User: The target is a type III secretion system SseB-like protein from Pseudonocardiaceae.

Target sequence: MSVVDAARITAMADALSVPDGGFSVNPQDGSDVSSGYAVSVHPEHERVFDRPVTSDDLRAYIADTANALALPGRVLGGWHDPNTGRVYLDVSVVTADLSDAVRLAQDAGQIAVFDFSAMSSIPVAAAA

Starting antibody Fv, numbered sequentially along each chain: VH: EVQLVESGGGVVQPGGSLRLSCAASGFTLDKHVMSWIRQAPGKGLEWVSGIGGRDGATYYRDSVKGRFTISRDNSRKTLYLQMNSLRAEDTAVYYCARLQFDRQGFNYYLYWGQGTTVTVSS VL: DIVMTQTPLSLPVTPGEPASISCRSNQDLTVGENLAYLEWYLQKPGQSPRLLIYKLSTRASGVPDRFSGSGAGTDFTLRISRVEAEDVGVYYCMQQLQYPPTFGQGTKVDIK

Predicted structure:
């Protein structure tokens, strides 16, 4: 648990405070994730807020999802949806290979993967 | 506040060139897919070109491939469309638009500029 | 390319009455229950396009609940339950299942 010091948590909360703001963080070292394909393999850990998210909310989320975050390839994610005003927190897995990501998404019942290089979603239906 | 402002439109002869600009503010340009969408006079909307967020991969509709080049300057927060070998059918209002994604895996155009007009005539 | 066909292309309306616009694709756009790679945009006179509906039936922020989207497979409908004067403009459906994204021809909604 070396990733989330107080300054990092503050920066994450600040990022979520603006529409379309967010983060994608490797929980093992605190680094930003910038490549690969993310798949939501932990849908039970998605948390949705209809209010501003605080540093305390982030600390609670990290504690609540610690076992999932400890698994290989996991990414701690947050996003302020500019269309609805909702804030999402989640844990995903990132893989380098699109066909692996599509297979993981199919197995998890997900309809899309997120391409960090393109910064957009790829429909499983279009990639299968 | 996200804002997109297009410029660089004008009147040009067939075979000529123009470069359109889209000044972006309120966001980090290379964290989003940016697109050009056009509308010929009295006609519908037509997607023209897009550029990927971090990877900068470029996409074009078939009718503009080889003639148009989408690019960006992240430090100046500006998206460009270089248009060469212009034809009368390229006459349109050109919109700059930002693709948005949601966590359910859908993409949509939430932010649009006001448009800039390109007229290709003799 | 996925072809999107709108009907009607012109729709004169009386304020207070319902209106419906049909959009048909040449490929299945649906995903799971009540989701599709289908969006609706409105372009009011002299303005840029504005997102109304995405994911088949989800209204964008600030869009009144008199607007609703529905459909399945290749057949989709935008419904305005009670047309108001500010609803005049051209409505476009659009698919984003695959590149290039493509629009319908547009439906011009106008007051009779």
């Amino acid at each position: 648990m070396s990733v989330v010091d107080a300054a990092r948590i503050t920066a994450m909360a600040d990022a979520l405070s603006v529409p379309d703001g967010g983060f994608s963080v490797n929980p093992q070292d605190g680094s930003d994730v910038s490549s690969g394909y993310a798949v939501s393999v932990h849908p039970e850990h998605e948390r949705v807020f209809d209010r501003p998210v605080t540093s305390d909310d982030l600390r609670a989320y990290i504690a609540d999802t610690a076992n999932a975050l400890a698994l290989p390839g996991r990414v701690l994610g947050g996003w302020h949806d500019p269309n609805t005003g909702r804030v999402y927190l989640d844990v995903s897995v990132v893989t380098a290979d699109l066909s692996d990501a599509v297979r993981l998404a199919q197995d998890a019942g997900q309809i899309a993967v997120f391409d960090f290089s393109a910064m957009s979603s790829i429909p499983v239906a279009a990639a299968a | 506040e996200v804002q997109l402002v297009e410029s660089g439109g004008g009147v040009v002869q067939p075979g000529g060139s123009l470069r359109l600009s889209c000044a972006a503010s309120g966001f980090t340009l290379d964290k989003h897919v940016m697109s050009w969408i056009r509308q010929a006079p009295g006609k519908g909307l037509e997607w023209v070109s897009g550029i990927g967020g971090r990877d900068g991969a470029t996409y074009y509709r078939d009718s503009v491939k080889g003639r148009f080049t989408i690019s960006r300057d992240n430090s100046r927060k500006t998206l460009y469309l270089q248009m060469n070998s212009l034809r009368a059918e390229d006459t349109a209002v050109y919109y700059c638009a930002r693709l948005q994604f949601d966590r359910q895996g859908f993409n949509y155009y939430l932010y649009w500029g006001q448009g800039t007009t390109v007229t290709v005539s003799s | 390319d996925i072809v999107m066909t709108q009907t009607p292309l012109s729709l004169p309306v009386t304020p207070g009455e319902p209106a419906s616009i049909s959009c048909r694709s040449n490929q299945d756009l649906t995903v799971g229950e009540n989701l599709a790679y289908l969006e609706w945009y409105l372009q009011k006179p002299g303005q840029s396009p504005r997102l109304l509906i995405y994911k088949l039936s989800t209204r964008a922020s600030g869009v009144p609940d008199r607007f609703s989207g529905s459909g399945a497979g290749t057949d989709f409908t935008l419904r305005i339950s009670r047309v108001e004067a500010e609803d005049v403009g051209v409505y476009y459906c659009m698919q984003q299942l695959q590149y290039p994204p493509t629009f319908g021809q547009g439906t011009k909604v106008d007051i009779k």

All structures and changes in binding here are computed, and none is confirmed by measurement.

The first step pairs heavy H32N in CDR-H1 with heavy N107L in CDR-H3. The old residues hydrogen-bond to target D20 and the target S121 backbone, respectively. Does this raise, lower or preserve predicted binding?

Model: It lowers it sharply, so the starting design remains the incumbent. No reliable bound structure emerges. Lost hydrogen bonds may contribute, but either swap could be responsible.

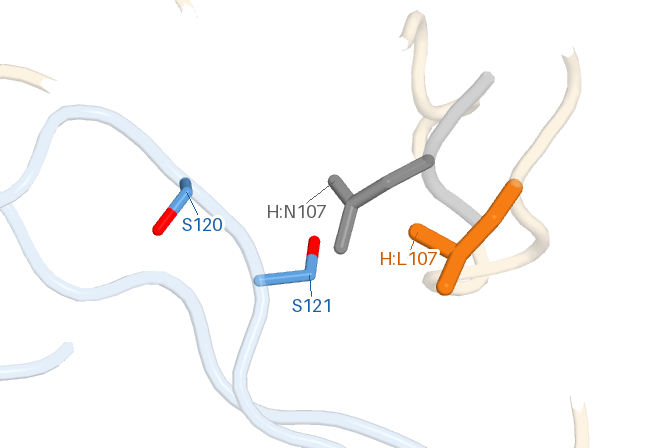
Heavy N107L is shown near target S120 and S121, with the old side chain gray, the new one orange and target residues blue. Each close-up shows one of several predicted models, with close polar atoms joined by dashes; the text counts only contacts that most of the models share.

User: What is the predicted effect of heavy H32Y with heavy Y108H? H32 bonds to target D20, and Y108 in CDR-H3 rests against target N83.

Model: Neutral, and the incumbent stays. Heavy Y32 still bonds to target D20 and also leans on it, while heavy H108 hydrogen-bonds to target N83. Light S61 loses its bonds to that asparagine, so gains and losses may cancel.

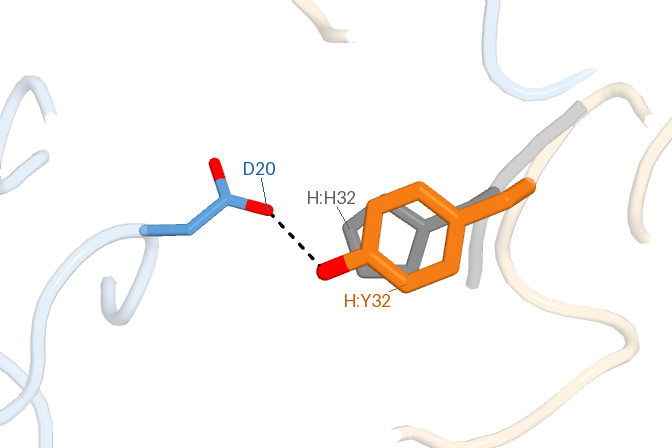
Heavy H32Y is shown beside target D20.

User: Heavy D102 in CDR-H3 lies against target W79, and light L97 in CDR-L3 grazes target P123, A125 and A126. Is heavy D102V with light L97I expected to bind better, worse or the same?

Model: About the same, so neither is kept. The valine retains target W79 and the isoleucine settles against target P123, but heavy R103 loses its packing with target Y88. The swaps seem mainly to redistribute contact.

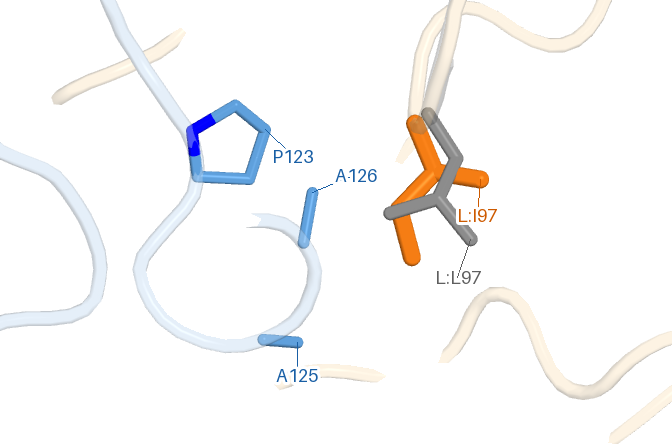
Light L97I is shown with target P123, A125 and A126.

User: Tag the prediction for heavy G53K with light A60L: better, worse or tie. G53 in CDR-H2 shares a backbone hydrogen bond with target A118, and A60 in CDR-L2 only brushes target N83.

Model: Worse, by a wide margin, and the antibody cannot be placed with confidence. A lysine may not fit where the two backbones meet, though this step does not separate it from the leucine.

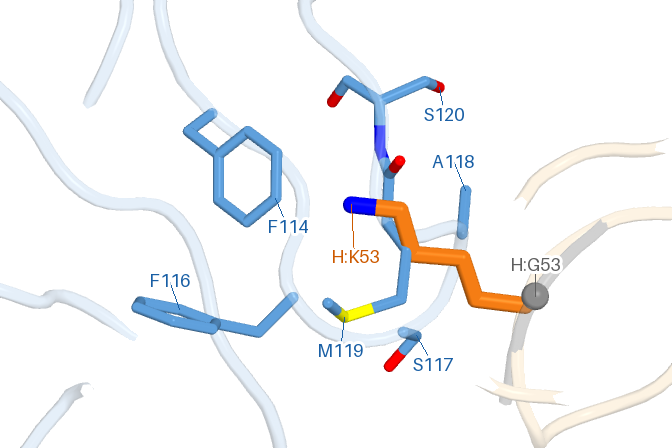
Heavy G53K is overlaid on the earlier pose, with target F114 and F116 through S120.

User: Heavy F101 in CDR-H3 sits against target F114. Does heavy F101M alone raise, lower or preserve modelled binding?

Model: It roughly preserves it, and the incumbent stands. The flexible methionine keeps target F114 and reaches target S120 and S121. Packing lost elsewhere, at target W79 and N83, may offset that.

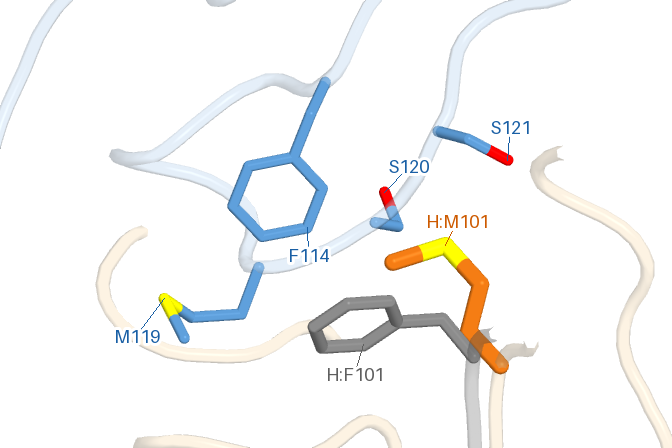
Heavy F101M is shown among target F114, M119, S120 and S121.

User: What is the computed effect of heavy R54T with light Y54T? The CDR-H2 arginine contacts target S34, S117 and M119, pairing backbones with S117. The framework tyrosine touches and hydrogen-bonds to target N83.

Model: Strongly negative, with no dependable model of the complex. Threonine is probably too short to replace one or both of these long side chains.

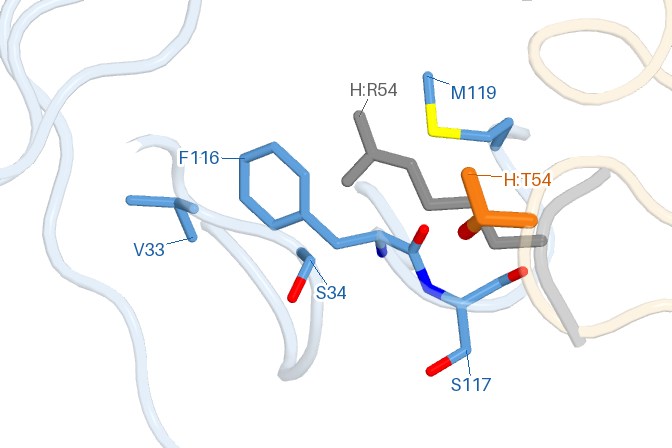
Heavy R54T is overlaid on the earlier pose, near target S34, S117 and M119.

User: In CDR-H3, heavy G105 scarcely reaches target A112 and S121, while heavy N107 bonds to the target S121 backbone. Is heavy G105L with N107E predicted to be better, worse or the same?

Model: Better, and it becomes the incumbent. Heavy L105 lies across target A112, V113, F114 and S121, and its backbone bonds to that serine. Heavy E107 keeps the old hydrogen bond and presses against target S120 and S121. Covering a hydrophobic stretch of strand plausibly outweighs the contacts that heavy Q100 and D102 lose, although neither swap is tested alone.

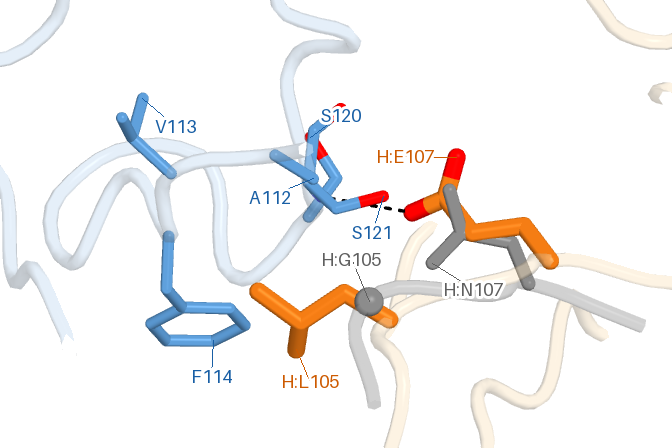
Heavy G105L and N107E are shown with target A112, V113, F114, S120 and S121.

User: Heavy R98 in CDR-H3 forms a salt bridge with target D20, and light L97 now rests on target P123. Is heavy R98Y with light L97S better, worse or a tie in the prediction?

Model: Much worse, and no trustworthy binding arrangement appears. Tyrosine lacks the charge to pair with aspartate, and serine offers proline little nonpolar surface. Either loss could account for the drop.

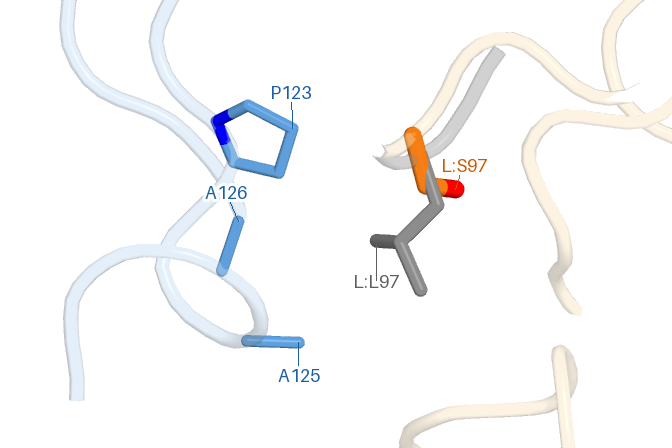
Light L97S is overlaid on the earlier pose, beside target P123, A125 and A126.

User: Heavy G53N changes only the glycine whose backbone bonds to target A118. Does it raise, lower or preserve expected binding?

Model: It lowers it greatly, leaving the bound structure uncertain. Here the position is isolated. The close approach to the target probably leaves little room for a side chain, or needs a backbone shape that glycine adopts most easily.

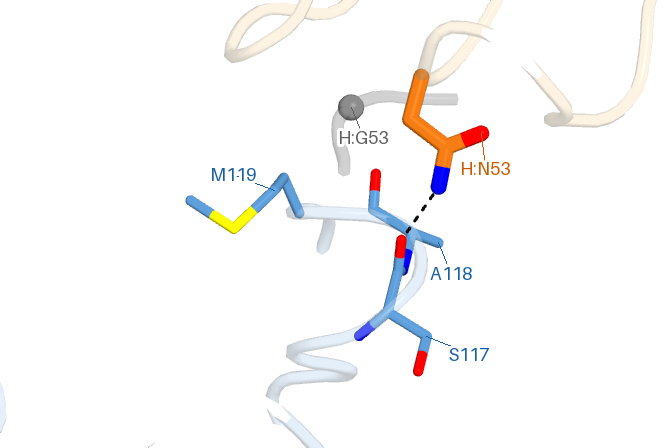
Heavy G53N is shown beside target S117, A118 and M119.

User: What is the predicted effect of heavy F101M now that heavy L105 and E107 are present? The phenylalanine still contacts target F114.

Model: Positive, so it joins the incumbent. Methionine again touches target F114, S120 and S121, while heavy E107 trades its bond to the target S121 backbone for one to target S120. The same swap is neutral in the starting design, so its value seems to depend on the new neighbors sharing this patch.

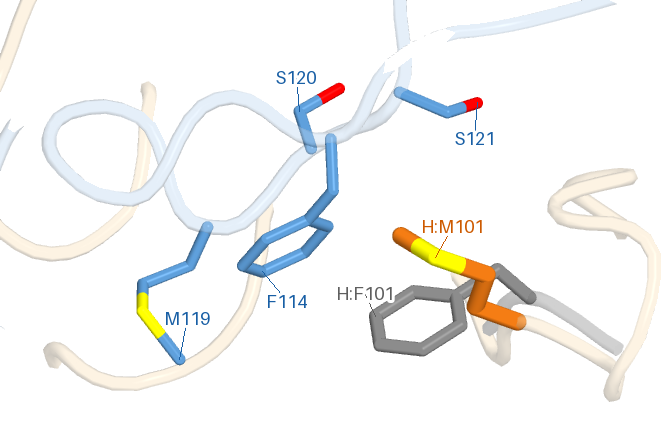
Heavy F101M is shown with target F114, M119, S120 and S121.

User: Is heavy G53V with light S61A modelled as better, worse or the same? The glycine bonds to target A118, while S61 in CDR-L2 now has no consistent contact.

Model: Far worse. Valine keeps the backbone bond and touches target A118 and M119, alanine engages target N83, and heavy R54 loses target M119. These contacts do not explain so large a fall, but strain from replacing glycine would fit the lysine and asparagine results too.

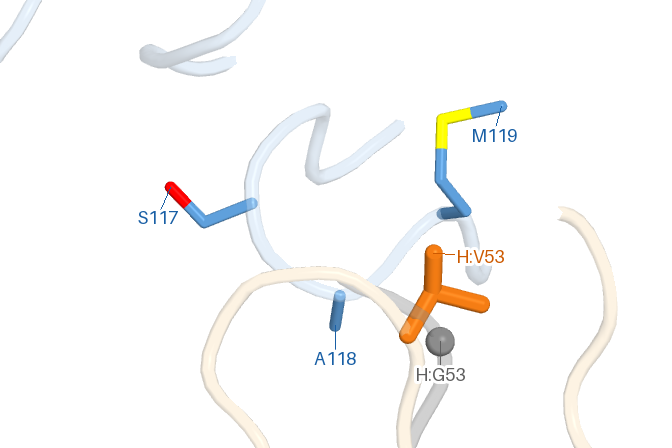
Heavy G53V is shown near target S117, A118 and M119.

User: Tag the prediction for heavy L105A with F106L in CDR-H3: better, worse or tie. L105 covers target A112, V113 and F114, and F106 meets target I111.

Model: Worse, and substantially so. Alanine keeps the backbone bond to target S121 but gives up the packing, whereas heavy L106 still reaches target I111. The antibody shifts, and heavy R103 loses its salt bridge to target D90. Uncovering the hydrophobic patch is a likely cause, though F106L may contribute.

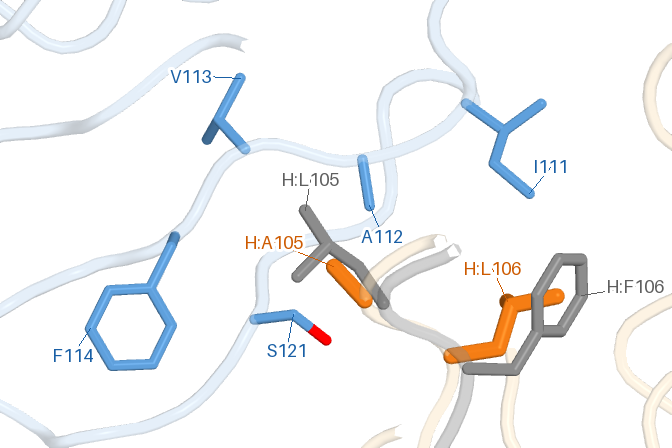
Heavy L105A and F106L are shown with target I111 through F114 and S121.

User: In CDR-H3, heavy Q100 now only skims target D20, W79 and P82, as heavy Q104 does target I111. Does heavy Q100R with Q104L raise, lower or preserve computed binding?

Model: It lowers it steeply. Arginine lies against target W79 and P82, and leucine remains at the edge of target I111. Heavy R54 loses a bond to the target F116 backbone, but bonds form elsewhere, so the contacts offer no clear explanation.

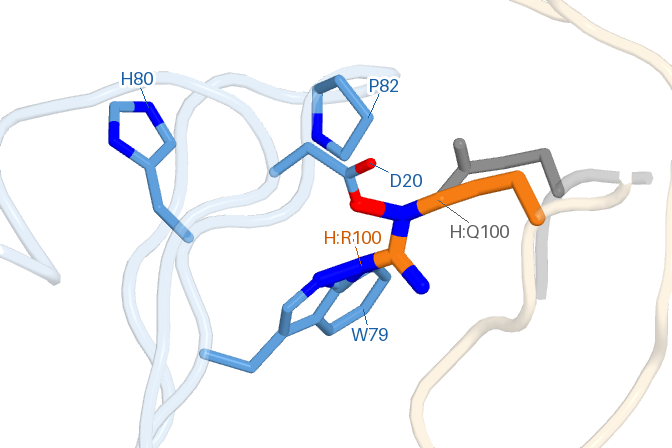
Heavy Q100R is shown with target D20, W79, H80 and P82.

User: What is the expected effect of heavy G52S with light Q98V? G52 in CDR-H2 just reaches target A118, and Q98 in CDR-L3 has no lasting contact.

Model: Positive, and both enter the incumbent. Serine fits against target A118, while valine only grazes target A126. The serine may fill a small gap beside the paired backbones, but its share of the gain cannot be separated from the valine's.

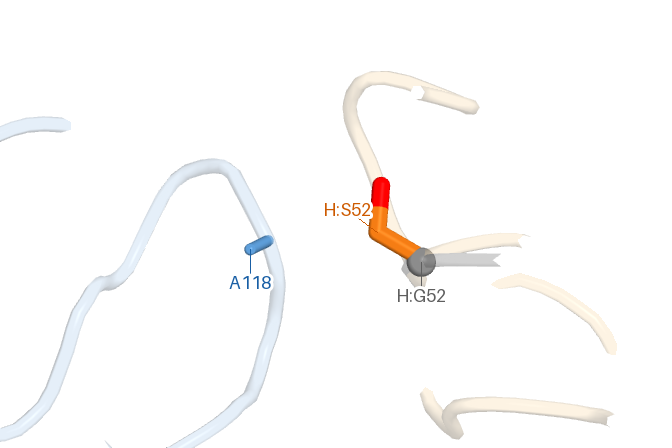
Heavy G52S is shown beside target A118.

User: In CDR-L1, light V31 contacts target I111 and light Y37 contacts target P123. Is light V31S with Y37F predicted to bind better, worse or the same?

Model: About the same, so the incumbent holds. Serine still meets target I111, and phenylalanine touches both target I111 and P123. In this pairing the ring appears sufficient without its hydroxyl.

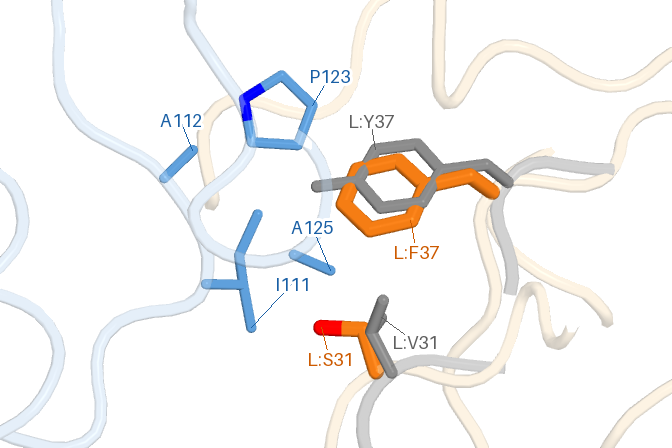
Light Y37F and V31S are shown with target I111, A112, P123 and A125.

User: Heavy D55 in CDR-H2 rests on target S117 and bonds to it backbone to backbone, and light Y37 lies against target P123. Tag the prediction for heavy D55M with light Y37H: better, worse or tie.

Model: Far worse, with no convincing placement on the target. Aspartate may help shape its loop, or the smaller, more polar histidine may suit proline poorly. The pair leaves that unresolved.

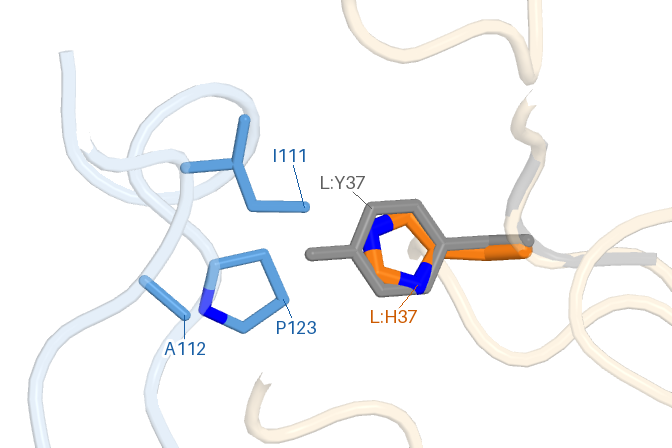
Light Y37H is overlaid on the earlier pose, near target I111, A112 and P123.

User: Which design comes out best overall?

Model: The one carrying heavy G52S, F101M, G105L and N107E with light Q98V. It is predicted to bind far better than the start, and its interface is modelled with confidence.

Final sequence: VH: EVQLVESGGGVVQPGGSLRLSCAASGFTLDKHVMSWIRQAPGKGLEWVSGISGRDGATYYRDSVKGRFTISRDNSRKTLYLQMNSLRAEDTAVYYCARLQMDRQLFEYYLYWGQGTTVTVSS VL: DIVMTQTPLSLPVTPGEPASISCRSNQDLTVGENLAYLEWYLQKPGQSPRLLIYKLSTRASGVPDRFSGSGAGTDFTLRISRVEAEDVGVYYCMQQLVYPPTFGQGTKVDIK

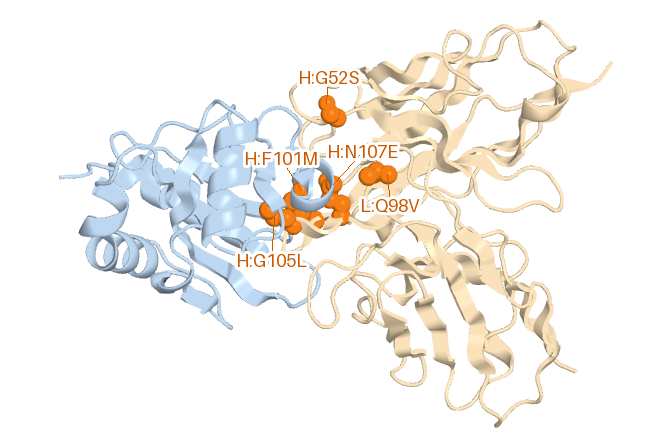
The whole final complex shows the target in pale blue, the binder in pale orange and the side chains that differ from the start as orange spheres.

User: What does this target want from a binder?

Model: The predictions favor hydrophobic cover over the target strands at A112 to F114 and S120 to S121. Leucine at heavy 105 and methionine at heavy 101 supply it, alongside a hydrogen-bonding glutamate at heavy 107, and the methionine helps only with those two in place. They also favor CDR-H2 pairing backbones with target S117 and A118, using a small serine at heavy 52, glycine at 53, and the original arginine and aspartate at 54 and 55.

Around that core, the best model has positive charges facing acids: heavy R98 at target D20, and heavy R103 at target E46 and D90. Heavy Y108 hydrogen-bonds to target N83, heavy F106 covers target I111, and light Y37 and L97 give target P123 aromatic and aliphatic partners.

The clearest thing to avoid is a side chain at heavy 53. On the weaker evidence of paired swaps, the predictions also disfavor shrinking heavy L105 or R54, removing the charge of heavy R98, combining heavy Q100R with Q104L, and putting smaller polar residues against target P123.